Variants of a nanobody designed against RuvC

The starting design was a nanobody (VHH) that sat across strands and a neighbouring helix of the crossover junction endodeoxyribonuclease RuvC from Candidatus Wolfebacteria. All structures and binding effects described here were predicted by computation, and none was measured.

Target sequence: MKILGIDPGTTRAGYGIIESQGNSITLLDSGLLSVTAKETAQRLVELANSYRELLRKTNPELVAFEKLFFAKNVKTGMDVAQARGVLLLVTAEAGIPFLELSPSEIKLHIAGNGSADKQAVATMVKRITGLKIITGPDDVTDAIAIAIVGANYRKFSV

Starting design: EVQLLESGGGEVQPGGSLRLSCAASGFTVSDRPMSWYRQAPGKQREWVSTITRAGGTFYAESVKGRFTISRDNAKNTLYLQMSSLRAEDTAVYYCAATSADDGRSSLGFGGDFAYWGQGTLVTVKP

Structure prediction before any mutation:
């Protein structure tokens, strides 16, 4: 089963694509969907286009998103919500089922502790996937973690 | 300096097989995503296949199940094994590598390929 995990941000979104077969997890790809335009509408167009290409080329069976959690900066939280809304819309238009996961669910399932720090999450992601190094910022690591947890939730869905 | 040299093209009958090679120099083939593209006469260049840094393989729907991308780190070479060839597979095939290994454009979105080979012609006779 091919699962895509997404960690949306204001100027980029981290993604991770895994293959889940029984108890085996293999990383197929990871990276960033980045935008460079200064205008909000153009940034959202860039993001949508990049994400459509990602979905077309990878054709995942499930997409897992992190739920938007409280941000201390209201403006930053609203910008992330816009990017996330675009990603959800494009996923829905592609007809791909999706799940939304809280940050604490991801941390608990990955590192055994709902309050785990980013280092603990990164260590477990490397162990689960067999990777020595994860290229890119924390957004990429978080997206891989989201995909892994999404695969497990699929197994327990009623 | 980065160079990509394709080989293995030629004429083949429908249903036949070919293996394309892309010898790389100036970088290691496993250090970044690498792709095959093709361009038929009068058409736009189209994506065929990618092998990611992580070793994941992805294919265009039109070639899925017939083509296999691989790499050989010891020979520093990217391959495209083509089987069950059809007339519509006739094209110039290009090897491409991304410029960035910062996690962006792992699949080459928006033309982020910095390095291209000269191409090798595959002709599937009608």
């Amino acid at each position: 089963m091919k699962i895509l995990g997404i960690d949306p941000g204001t100027t980029r979104a981290g993604y991770g694509i895994i293959e889940s077969q029984g108890n085996s997890i293999t990383l197929l790809d990871s990276g960033l969907l980045s935008v460079t335009a200064k205008e909000t509408a153009q940034r959202l167009v860039e993001l949508a286009n990049s994400y459509r290409e990602l979905l077309r080329k990878t054709n995942p069976e499930l997409v897992a998103f992190e739920k938007l959690f409280f941000a201390k900066n209201v403006k930053t939280g609203m910008d992330v919500a816009q990017a996330r809304g675009v990603l959800l819309l494009v996923t829905a238009e592609a007809g791909i089922p999706f799940l939304e996961l809280s940050p604490s669910e991801i941390k608990l399932h990955i590192a055994g502790n709902g309050s785990a720090d980013k280092q603990a999450v990164a260590t477990m992601v490397k162990r689960i996937t067999g990777l020595k190094i994860i290229t890119g910022p924390d957004d990429v690591t978080d997206a891989i973690a989201i995909a892994i947890v999404g695969a497990n939730y699929r197994k327990f869905s009623v | 300096e980065v160079q990509l040299l394709e080989s293995g093209g030629g004429e083949v009958q429908p249903g036949g097989s070919l293996r394309l090679s892309c010898a790389a120099s100036g970088f290691t083939v496993s250090d970044r995503p690498m792709s095959w593209y093709r361009q038929a006469p009068g058409k736009q260049r189209e994506w065929v296949s990618t092998i990611t840094r992580a070793g994941g393989t992805f294919y265009a729907e039109s070639v899925k199940g017939r083509f296999t991308i691989s790499r050989d780190n010891a020979k520093n070479t990217l391959y495209l094994q083509m089987s069950s060839l059809r007339a519509e597979d006739t094209a110039v095939y290009y090897c491409a590598a991304t410029s960035a290994d910062d996690g962006r454009s792992s699949l080459g979105f928006g033309g982020d390929f910095a390095y291209w080979g000269q191409g090798t012609l595959v002709t599937v006779k009608p």

Residues were numbered sequentially along each chain, without an antibody numbering scheme. In the binder's CDR2 loop, Thr52 and Gly56 hydrogen-bonded to the backbone of target Leu28, with Thr52 also resting against target Asp29. Binder Ala54 met target Leu27, and binder Phe58 lay against target Ile17, Leu28, Asp29 and Thr58. In CDR3, Ser106 hydrogen-bonded to target Asp29, while Phe109 covered target Leu33, Glu53 and Leu54. On the target helix, Lys57 touched the binder's framework Trp47 and CDR3 Leu107, and bonded to the backbone of the latter.

1. The binder was changed by serine in place of Arg53 in CDR2, and a large impairment of predicted binding followed. The arginine had only grazed Thr135 in a target loop, yet the mutant could not be placed reliably on RuvC. Serine's shorter reach may have mattered, although so slight a contact hardly explained the loss.

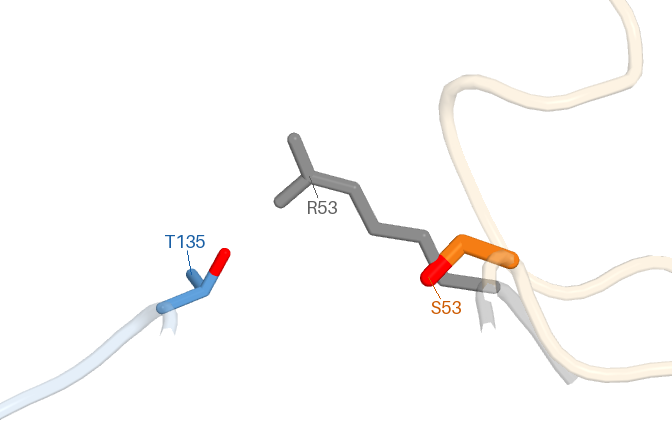
Serine (orange) in place of Arg53 (gray), overlaid on the earlier pose, with target Thr135 (blue). Throughout, dashed lines are the polar contacts of just the one model drawn; the description keeps to bonds found in a majority of the models.

2. When leucine was put in place of Arg104 in CDR3, predicted binding went down sharply. The arginine had brushed target Leu32 and Ser34, whereas the mutant had no dependable pose. A flexible, charged side chain may have suited this loop better than a hydrophobic one. The starting design remained the running best.

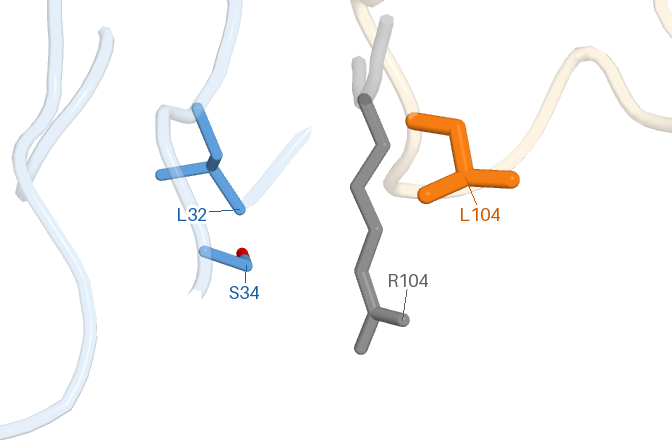
Leucine in place of Arg104, overlaid on the earlier pose, with target Leu32 and Ser34.

3. With alanine in place of Pro33 in CDR1, predicted binding came out stronger than for the running best. Neither residue kept a contact with the target, so any explanation was indirect: removing the proline ring may have relaxed the local backbone. Ala33 was carried forward.

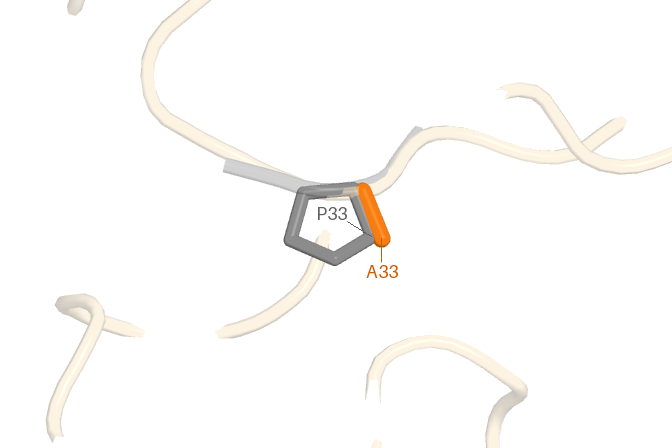
Alanine in place of Pro33, with no target residue near enough to draw.

4. The binder was changed by serine in place of Asp112 in CDR3, and computed binding was severely impaired. The aspartate had made no lasting target contact, but without it the complex became uncertain. The contacts gave no reason for this, and the running best stood.

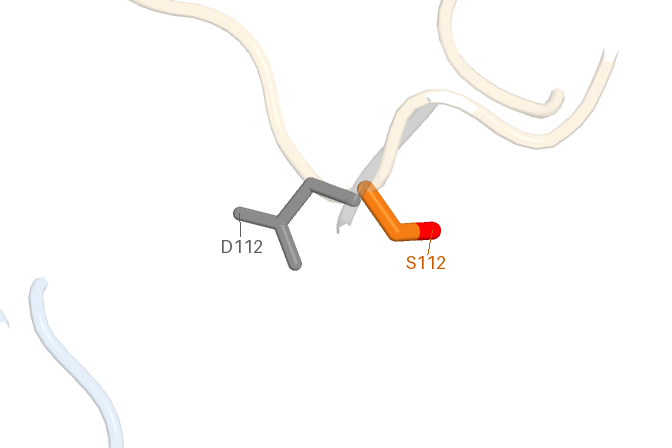
Serine in place of Asp112, overlaid on the earlier pose, with no target residue in drawing range.

5. When glutamate was put in place of Gly110 in CDR3, predicted binding went up. Neither residue steadily touched RuvC, but the neighbouring contacts changed. Binder Leu107 gained packing against target Asp29 and Leu54, binder Phe109 exchanged target Leu33 and Leu54 for Asn49, and binder Ser106 lost its bond to target Asp29. Replacing a flexible glycine plausibly favoured a different loop shape. Glu110 was retained alongside Ala33.

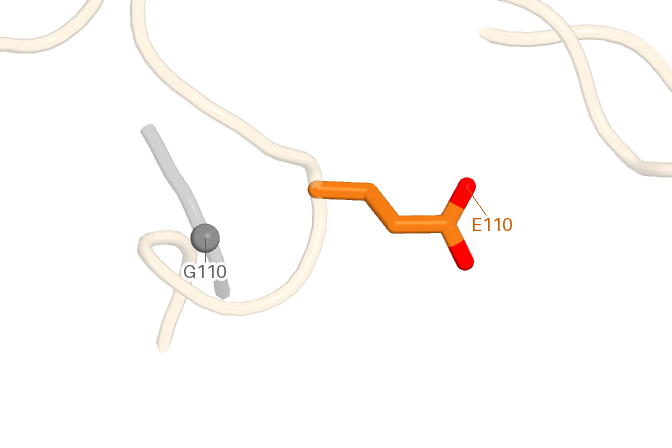
Glutamate in place of Gly110, with the old binder overlaid on the new pose and no target residue in drawing range.

6. With serine in place of Asp112, now in the presence of Glu110, modelled binding came out stronger than for the running best. Position 112 still had no stable target contact, and binder Phe109 lost its contact with target Asn49. Only Glu110 distinguished this mutant from the fourth, so the effect of serine depended on that neighbour. Perhaps the loop favoured one acidic residue in this stretch over either two or none. Ser112 was kept.

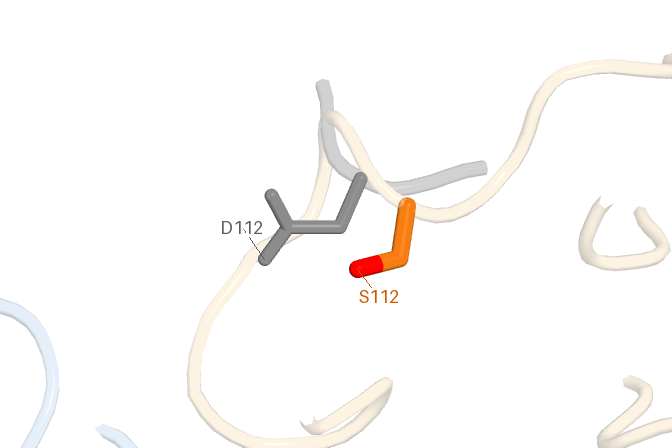
Serine in place of Asp112, with no target residue near enough to draw.

7. The binder was changed by isoleucine in place of Arg53, and a large loss of predicted binding followed. In the running best, this CDR2 arginine hydrogen-bonded to target Thr135. Isoleucine held no target contact, and the binder shifted. Together with the serine result, this suggested a need for both length and a polar tip.

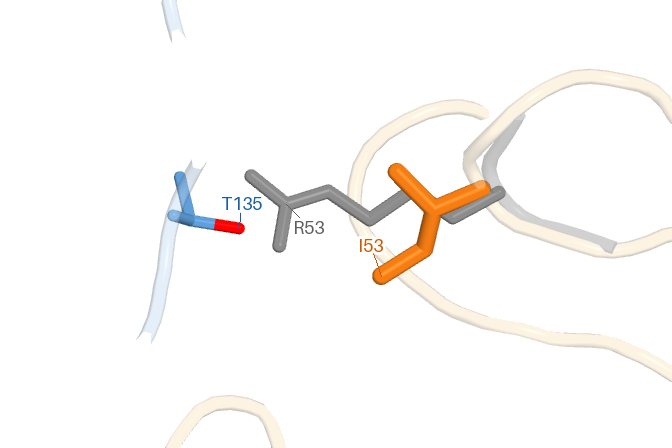
Isoleucine in place of Arg53, with target Thr135.

8. When glutamate was put in place of Leu107 in CDR3, computed binding fell steeply. The leucine had nestled among target Asp29, Leu54 and Lys57, its backbone bonded to the lysine. No reliable arrangement emerged for the mutant. A carboxylate was probably ill suited to a site bordered by a hydrophobic leucine and another acid.

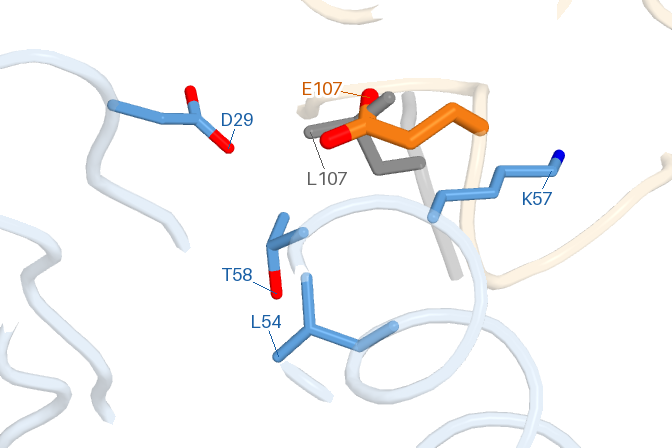
Glutamate in place of Leu107, overlaid on the earlier pose, with target Asp29, Leu54, Lys57 and Thr58.

9. With proline in place of Phe109 in CDR3, predicted binding came out far weaker than for the running best. By this stage the phenylalanine only skimmed target Ser34 and Ser50, whereas proline pressed against target Glu53. The bond to target Lys57 moved from the backbone of binder Leu107 to that of Gly108, and binder Ser106 regained its bond to target Asp29. Proline appeared to rearrange the loop, and the new contacts did not compensate.

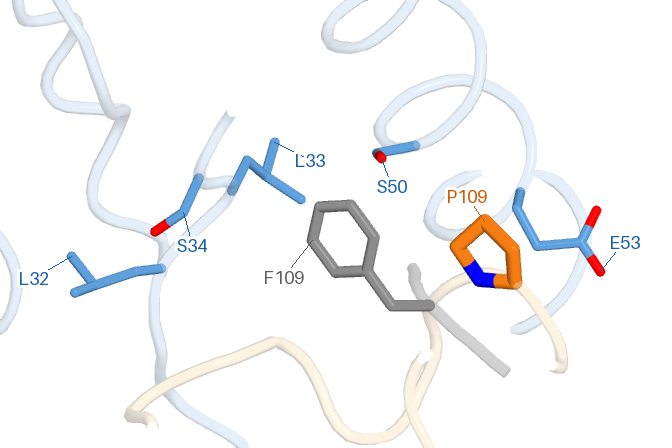
Proline in place of Phe109, with target Leu32, Leu33, Ser34, Ser50 and Glu53.

10. The binder was changed by leucine in place of Ser105 in CDR3, and modelled binding was greatly impaired. The serine had touched and hydrogen-bonded to target Tyr15 while pairing its backbone with that of target Leu32. The mutant's position on RuvC was unresolved. Leucine lacked the hydroxyl and was probably too bulky for so close an approach.

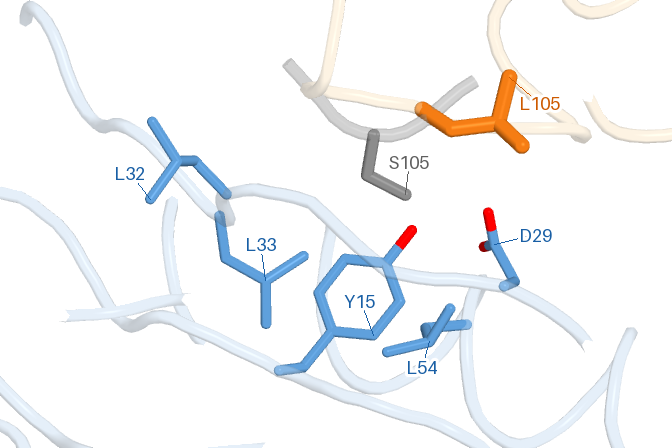
Leucine in place of Ser105, overlaid on the earlier pose, with target Tyr15, Asp29, Leu32, Leu33 and Leu54.

11. When proline was put back in place of Ala33 in CDR1, predicted binding dropped heavily. Although the alanine had no persistent target contact, the reversion left no trustworthy pose. This agreed with the third mutant and again pointed to an effect on the binder's own backbone.

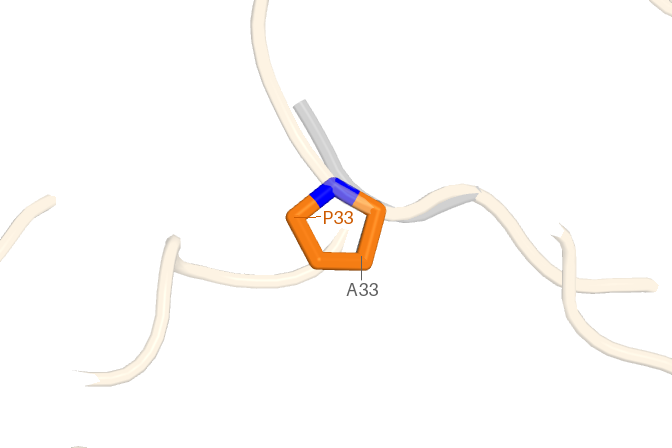
Proline in place of Ala33, overlaid on the earlier pose, with no target residue in drawing range.

12. With tyrosine in place of Thr52 in CDR2, computed binding came out much weaker than for the running best. Threonine had bonded to the backbone of target Leu28 and leaned on target Asp29, while the mutant could not be positioned with confidence. Tyrosine's hydroxyl, at the end of a large ring, presumably lay too far out to serve the same role.

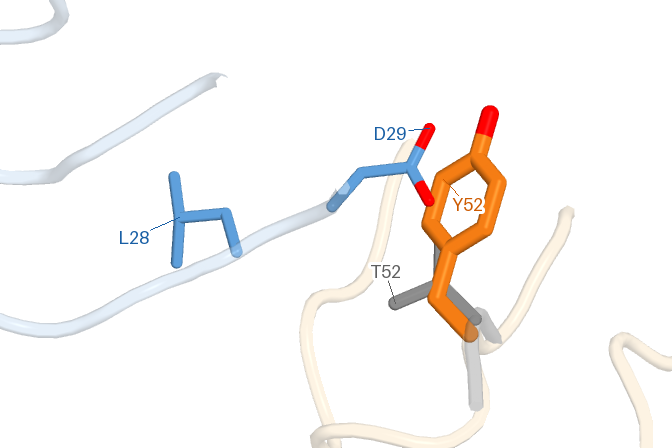
Tyrosine in place of Thr52, overlaid on the earlier pose, with target Leu28 and Asp29.

13. The binder was changed by isoleucine in place of Gly56 in CDR2, and a severe decline in predicted binding followed. Glycine had formed a backbone-to-backbone hydrogen bond with target Leu28, but the mutant yielded no convincing complex. A branched side chain may have crowded the strand or resisted a turn that glycine readily allowed.

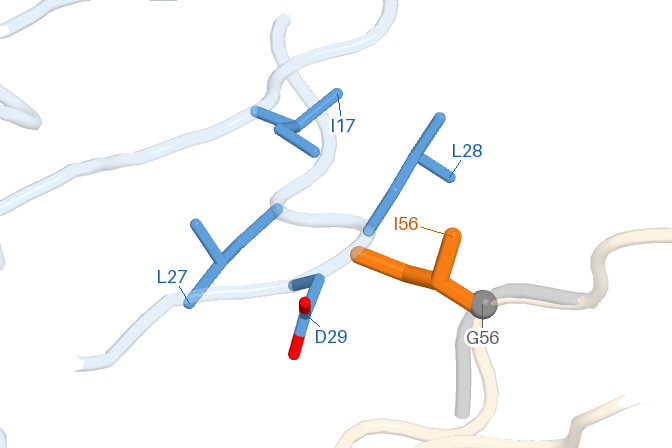
Isoleucine in place of Gly56, overlaid on the earlier pose, with target Ile17, Leu27, Leu28 and Asp29.

14. When glycine was put in place of Leu107 in CDR3, modelled binding went far down. The side chain that had met target Asp29, Leu54 and Lys57 was gone, and the pose became uncertain. Since glycine added no charge, lost leucine packing was a likely cause shared with the glutamate mutant at this position.

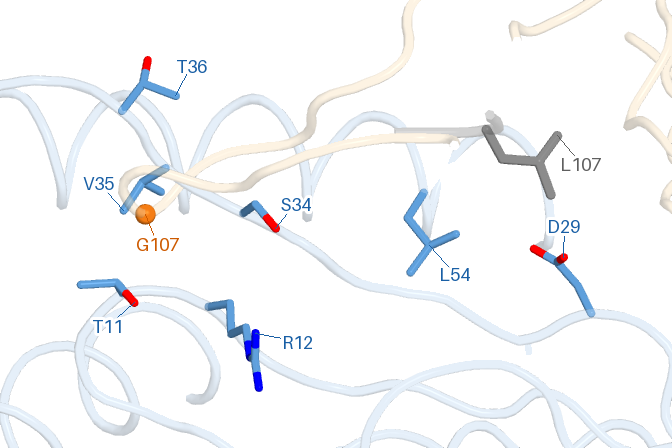
Glycine in place of Leu107, overlaid on the earlier pose, with target residues including Asp29, Ser34 and Leu54.

15. With leucine in place of Phe109 in CDR3, predicted binding came out far below that of the running best. Like proline, leucine lay against target Glu53, where phenylalanine had made only glancing contact with target Ser34 and Ser50. Proline's rigidity therefore could not account for both results. The aromatic ring may have supported the loop, but the target contacts did not explain its value.

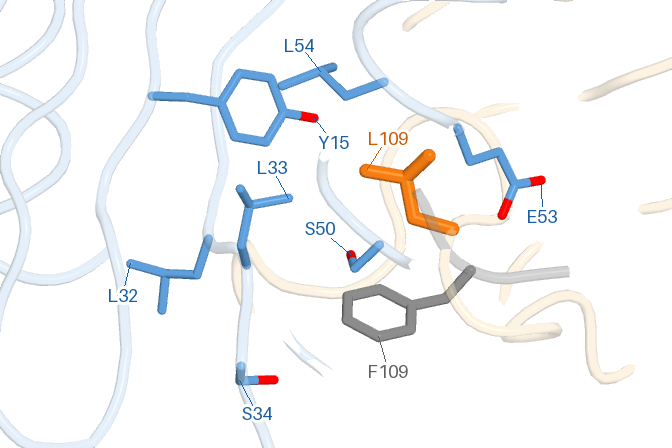
Leucine in place of Phe109, with target residues including Ser34, Ser50 and Glu53.

16. The binder was changed by glutamine in place of Phe58 in CDR2, and computed binding suffered greatly. The ring had rested against target Lys2, Leu28 and Thr58, spanning strands and helix. The mutant had no well-defined placement, probably because a flexible amide could not replace that broad nonpolar surface.

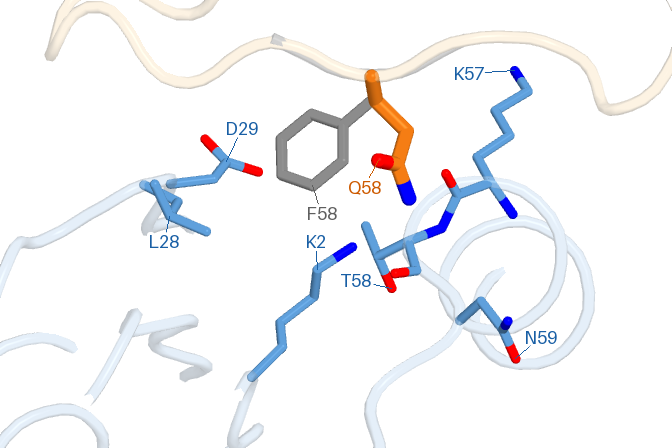
Glutamine in place of Phe58, overlaid on the earlier pose, with target residues including Lys2, Leu28 and Thr58.

17. When leucine was put in place of Phe58, predicted binding fell sharply. The ring's packing against target Lys2, Leu28 and Thr58 again gave way to an uncertain complex. Hydrophobicity alone thus seemed insufficient, and the size or flatness of the ring probably mattered.

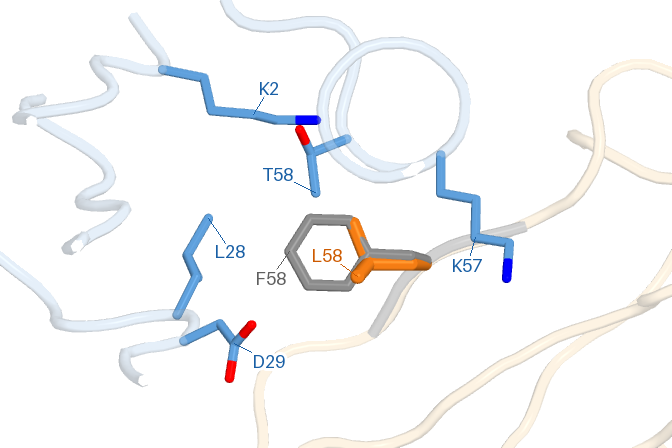
Leucine in place of Phe58, overlaid on the earlier pose, with target residues including Lys2, Leu28 and Thr58.

18. With isoleucine in place of Thr52 in CDR2, modelled binding came out far weaker than for the running best. No secure pose was obtained. Isoleucine kept threonine's branching but had no hydroxyl to offer the backbone of target Leu28. As with tyrosine, both the lost bond and added bulk beside target Asp29 could have contributed.

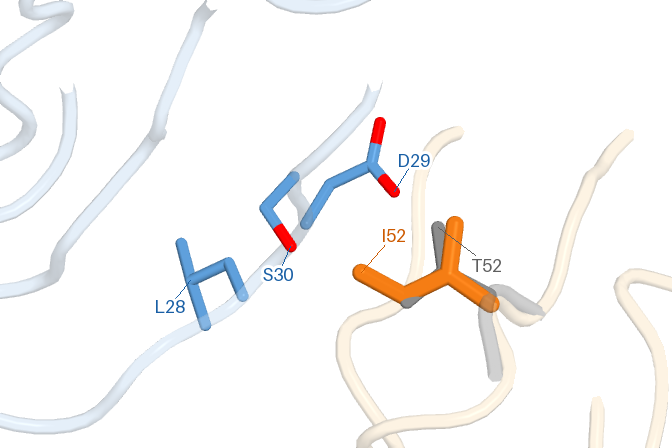
Isoleucine in place of Thr52, overlaid on the earlier pose, with target Leu28, Asp29 and Ser30.

The best design overall was the sixth mutant, with alanine in place of Pro33, glutamate in place of Gly110 and serine in place of Asp112. Its predicted binding was far better than that of the starting design, and its interface was modelled with confidence.

Final design: EVQLLESGGGEVQPGGSLRLSCAASGFTVSDRAMSWYRQAPGKQREWVSTITRAGGTFYAESVKGRFTISRDNAKNTLYLQMSSLRAEDTAVYYCAATSADDGRSSLGFEGSFAYWGQGTLVTVKP

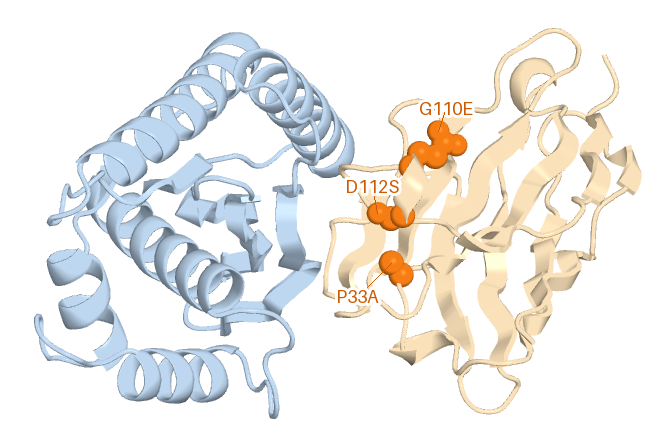
The whole final complex, with the target pale blue, the binder pale orange and the side chains that differ from the start as orange spheres.

Taken together, the predictions favoured a binder that hydrogen-bonded to the backbone of RuvC's strands and packed against the adjacent helix. In CDR2, this meant a small hydroxyl-bearing Thr52 and an unhindered Gly56 at target Leu28, a long polar Arg53 reaching target Thr135, and an aromatic Phe58 against target Lys2, Leu28 and Thr58. In CDR3, it meant a compact polar Ser105 at target Tyr15 and Leu32, and a hydrophobic Leu107 among target Asp29, Leu54 and Lys57. Binder Trp47, Ala54 and Gly103 contacted target Lys57, Leu27 and Leu32, respectively, but were never varied.

Outside these contacts, the predictions favoured binder Ala33, an aromatic Phe109 and Glu110, with Ser112 helping only once Glu110 was present, probably all through loop shape. They disfavoured proline at binder position 33, added bulk at 52, 56 or 105, an acidic or absent side chain at 107, loss of the rings at 58 and 109, and the shorter, uncharged replacements tried for Arg53 and Arg104.